Q: What is the target, and where is its site?

A: It is a winged helix-turn-helix transcriptional regulator from Sphingomonas. The site is largely helical, with adjoining strands and loops. Every structure and outcome here reflects a computational prediction of the interface, not a laboratory measurement.

Q: The target sequence is: MTPPHTAASFGAALRRLIDHLDSALEQAYREDGLDFRPRYTPVVRALMDDGPQTLTMLAERIGVSHSATSQTVSQMKLAGLVVVTPGEDDARQRVVALSRLAKAMQPRLEEHWRAARVATAALDTETGGVLVEVINRANAALARRSMGDRLADVRRPTASRTSNRTPAA

The binder, a nanobody numbered sequentially along its chain, starts as: QVQLQESGGGLVQAGGSLRLSCAASGYTFSDAPFGWYRQAPGKEREFVAAIFRSGSTFYADSVKGRFTISRDNAKNTVYLQMNSLKPEDTAVYYCAAFNVEEDGSNEYWGQGTQVTVSS

How do they meet?

A: In the binder's CDR1, Pro33 rests on target Ala79. In CDR2, Phe52 and Phe58 cover a patch including target Leu34, Leu101 and Met105. CDR3 reaches target Lys77, Leu78, Val83 and Val84, while framework Tyr37 and Trp109 lie against target Arg100.

Q: What does T57S do in CDR2?

A: It is predicted to be harmless, with no real gain. Threonine and serine both just graze target Gly33, so the methyl group seems dispensable. The parent sequence, meaning the best design so far, stays unchanged.

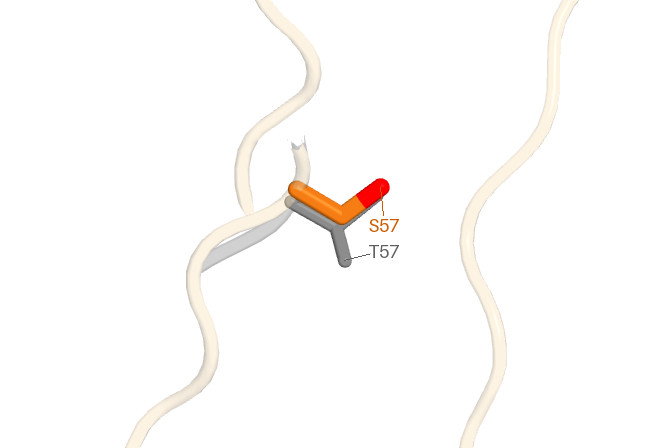
T57S is shown with the old side chain gray and the new one orange; target residues, otherwise blue, are too distant to be drawn. Here and below, any dashes link polar atoms that lie close in one sampled model; the text goes by what most predictions agree on, which may be fewer bonds.

Q: And S56H/E107W, in CDR2 and CDR3?

A: Predicted affinity decreases sharply, and the pair is dropped. Binder Ser56 only brushes target Gly33, whereas binder Glu107 lies against target Val83 and hydrogen-bonds to the backbone of target Arg100. The variant cannot be placed reliably. Losing that bond is a plausible cause, but neither replacement is isolated.

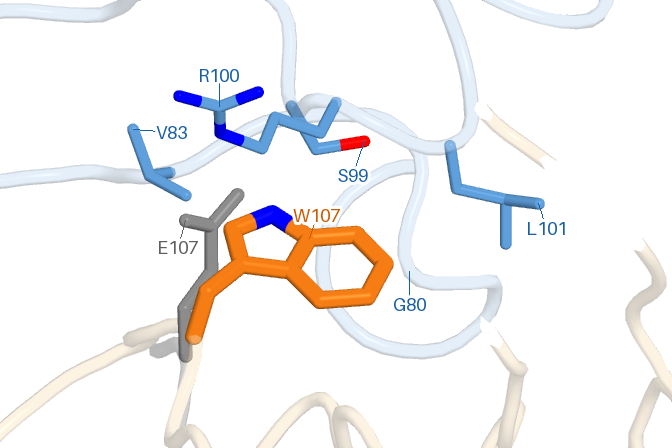
E107W is overlaid on the parent's pose beside target Gly80, Val83, Ser99, Arg100 and Leu101.

Q: What about F98L/N99Q in CDR3?

A: This is a predicted loss, so the parent sequence stands. Binder Phe98 contacts target Leu101, and binder Asn99 hydrogen-bonds to the backbone of target Lys77 and Leu78. The variant's binding mode is uncertain. Either removing the ring or lengthening the amide side chain could spoil the fit.

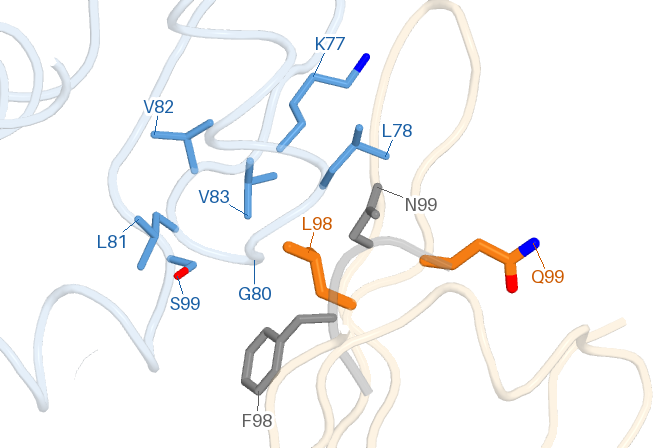
F98L/N99Q appears with target residues including Lys77, Leu78, Gly80 and Val83.

Q: How does A50Y in CDR2 fare?

A: It is computed to be highly unfavorable and is discarded. Binder Ala50 makes only glancing contact with target Leu101, and with tyrosine no dependable complex emerges. Probably there is too little room for a ring: a light contact need not mean an empty pocket.

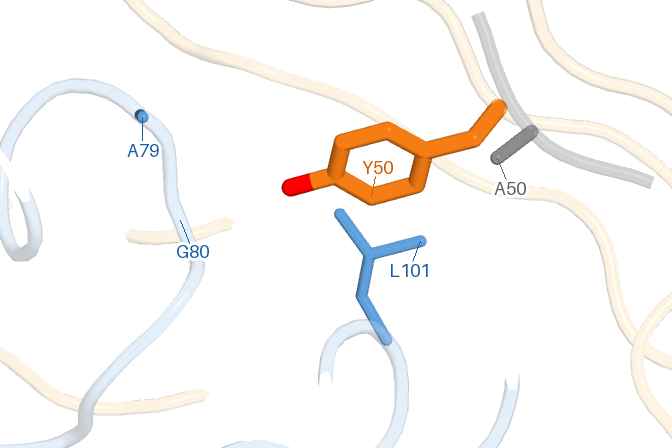
A50Y is shown near target Ala79, Gly80 and Leu101.

Q: What happens with P33W in CDR1?

A: The predicted loss is large, so proline stays. Binder Pro33 fits against target Ala79, while the tryptophan variant has no well-defined placement. Bulk could be responsible, as could losing proline's restraint on the loop backbone.

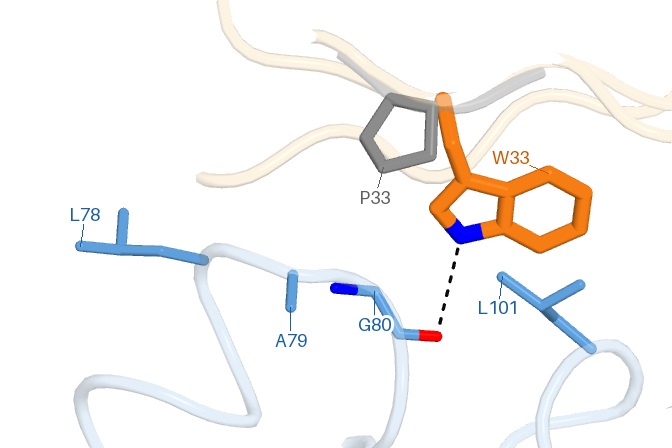
P33W is drawn with target Leu78, Ala79, Gly80 and Leu101.

Q: And P33L/E107Q?

A: The pair is predicted to be very harmful and is not kept. It alters both the binder's contact with target Ala79 and its partner for the backbone of target Arg100, leaving the docking unresolved. Leucine remains nonpolar and glutamine preserves length, yet together these similarities do not suffice. Either replacement could be at fault.

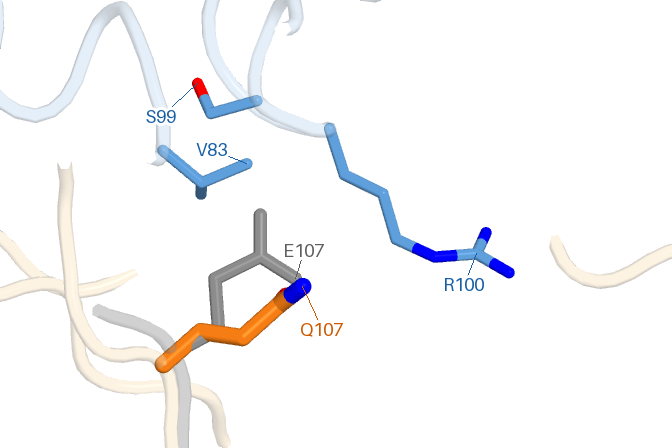
E107Q is superimposed on the parent's pose near target Val83, Ser99 and Arg100.

Q: What comes of P33R/S56R?

A: Predicted affinity decreases greatly, and the parent sequence remains. Long, positive side chains replace compact ones beside target Ala79 and Gly33, and no convincing arrangement results. Crowding, charge or the missing proline might each contribute.

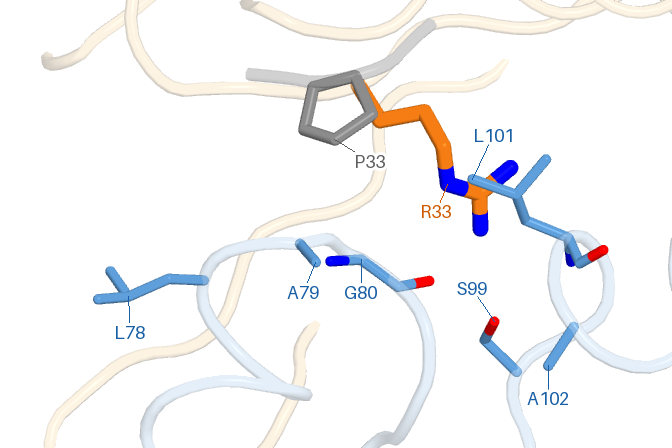
P33R is laid onto the parent's pose among target residues including Leu78, Ala79 and Leu101.

Q: What about P33S alone?

A: It is far inferior by the score and is set aside. The proline's contact with target Ala79 gives way to an uncertain complex, although serine is small. Bulk therefore cannot explain every loss at this position. The shared feature is removal of proline, whose ring probably both shapes the loop and fits the target.

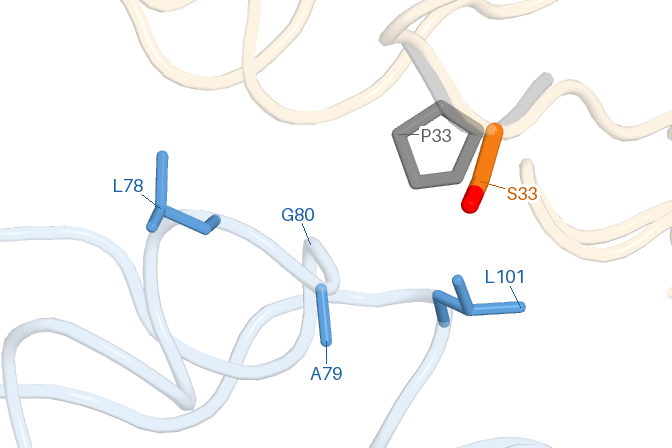
P33S appears beside target Leu78, Ala79, Gly80 and Leu101.

Q: How does N99G in CDR3 do?

A: Predicted affinity increases, and this variant becomes the parent sequence. Binder Asn99 presses on target Lys77 and Leu78 and hydrogen-bonds to their backbone; glycine merely skims them and target Gly80. The contacts do not explain the gain. Glycine may permit a less strained loop, worth more than the lost bonds.

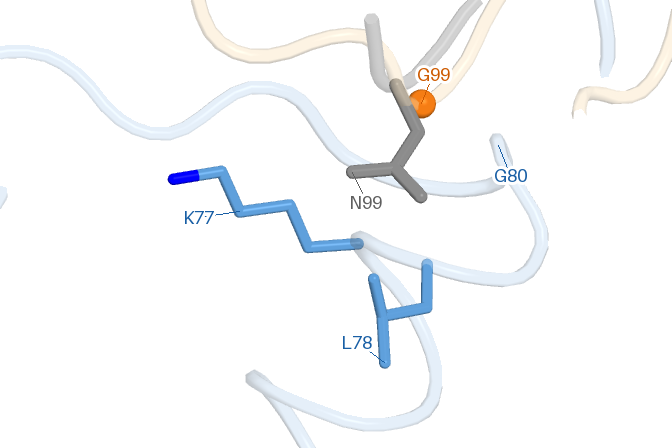
N99G is shown with target Lys77, Leu78 and Gly80.

Q: On that parent sequence, what does F58L do in CDR2?

A: It is computed to be unfavorable, so binder Phe58 stays. The ring spans target Leu34, Met105 and Arg108, whereas leucine retains only Met105. Binder Ser54 also loses its hydrogen bond to target Asp35, and binder Asn106 shifts its bond from the backbone of target Val84 to that of Val82. This patch seems to need a broad aromatic face.

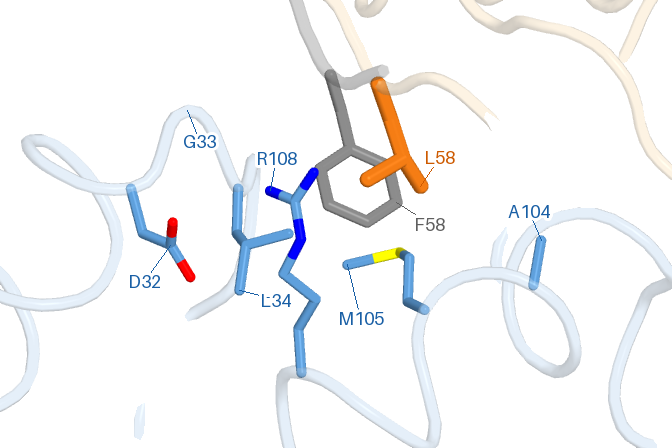
F58L is drawn with target residues including Leu34, Ala104, Met105 and Arg108.

Q: And E107D?

A: That brings a large predicted loss and is rejected. Binder Glu107 reaches target Val83 and the backbone of target Arg100, but with aspartate the binder has no reliable position. The charge is the same and the side chain one methylene shorter, which suggests that reach matters.

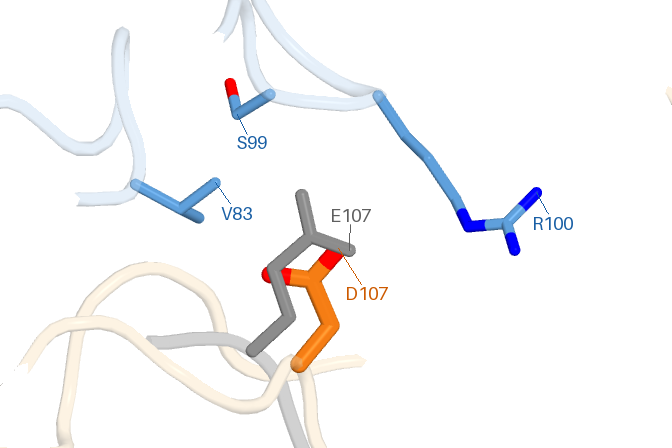
E107D appears near target Val83, Ser99 and Arg100.

Q: What about D103G in CDR3?

A: Predicted affinity is essentially unchanged. Neither aspartate nor glycine holds a consistent contact with the target in this comparison, which may explain the tolerance. The parent sequence keeps Asp103.

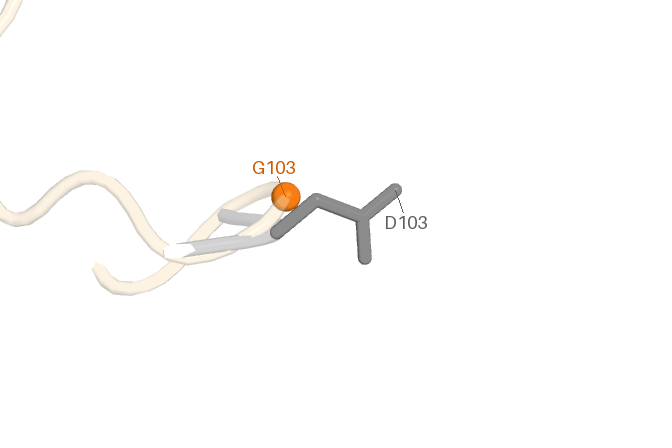
D103G is shown with no target residue near enough to draw.

Q: How does E107Y fare?

A: It is predicted to be strongly harmful, and glutamate remains. The contacts with target Val83 and Arg100 are again replaced by an ill-defined complex. Tyrosine is long enough but rigid and uncharged, so the position probably needs glutamate's combination of length, shape and polar tip.

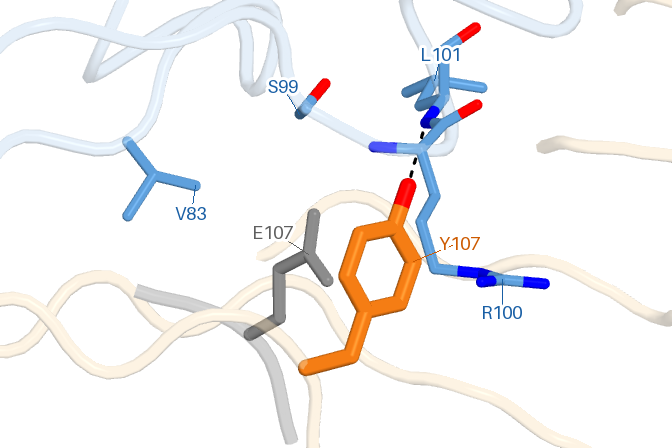
E107Y is drawn beside target Val83, Ser99, Arg100 and Leu101.

Q: What happens with S54T/T57P in CDR2?

A: The pair gives a predicted gain, and both replacements enter the parent sequence. Binder Ser54 hydrogen-bonds to target Asp35, whereas threonine nestles against it. Binder Pro57, like the threonine before it, only grazes target Gly33. Nearby, binder Phe52 gains contact with target Leu34, and binder Arg53 forms a salt bridge with target Asp35 and meets target Ala79. A stiffer loop may position these neighbors better, though neither replacement can take the credit alone.

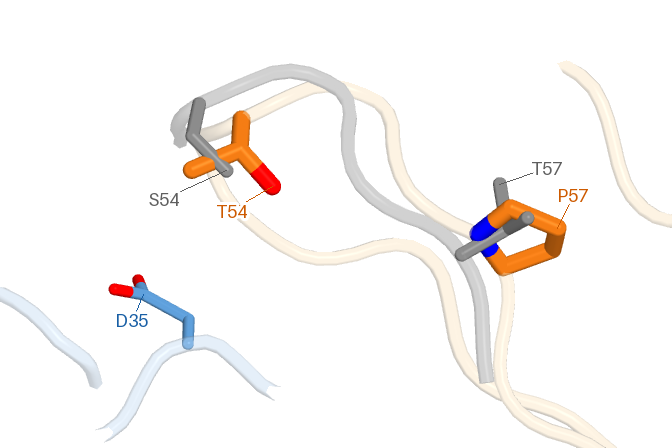
S54T/T57P is shown with target Asp35.

Q: And V100A in CDR3?

A: It is computed to be favorable and is carried forward. Binder Val100 has no persistent target contact, but alanine settles against target Lys77 and Leu78. The smaller, unbranched side chain plausibly lets the loop approach the nonpolar parts of those residues.

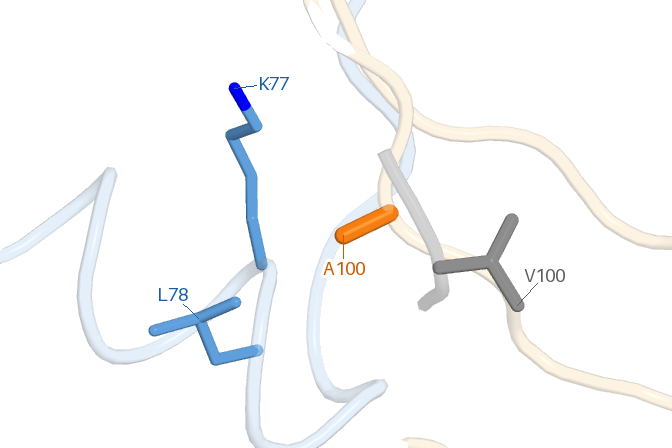
V100A appears with target Lys77 and Leu78.

Q: Which design is best overall?

A: The one carrying S54T/T57P/N99G/V100A. Its predicted affinity is far above that of the starting design, and its interface is modelled with confidence.

Its sequence is: QVQLQESGGGLVQAGGSLRLSCAASGYTFSDAPFGWYRQAPGKEREFVAAIFRTGSPFYADSVKGRFTISRDNAKNTVYLQMNSLKPEDTAVYYCAAFGAEEDGSNEYWGQGTQVTVSS

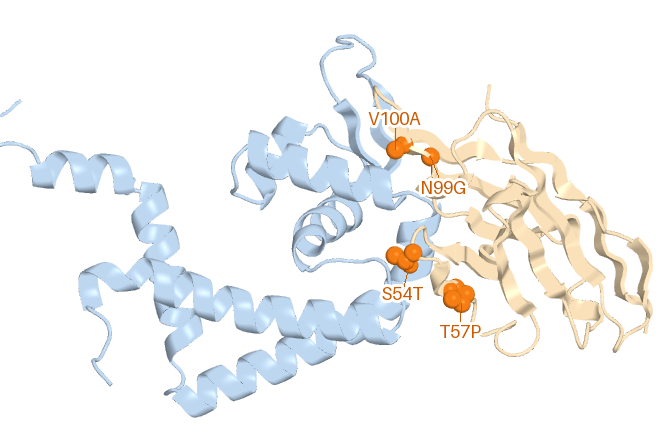
The whole final complex is shown with the target pale blue, the binder pale orange and the side chains that differ from the start as orange spheres.

Q: What does this target want from a binder?

A: The predictions favor aromatic cover of target Leu34, Leu101, Ala104 and Met105, supplied by binder Phe47, Phe52, Phe58 and Phe98; of these, only Phe58 is varied alone. They also favor binder Pro33 against target Ala79, and binder Glu107 alongside Tyr37 and Trp109 at target Arg100.

In the binder's CDR2, they favor Thr54 and Pro57 together, with Arg53 pairing with target Asp35. In CDR3, they favor small residues, Gly99 and Ala100, beside target Lys77 and Leu78. In the final model, that loop's Ser105 also hydrogen-bonds to the target strand at Val82 and Val84.

The changes they disfavor in the binder are replacing Pro33 or Glu107, putting a large ring at position 50, and shrinking Phe58 to leucine.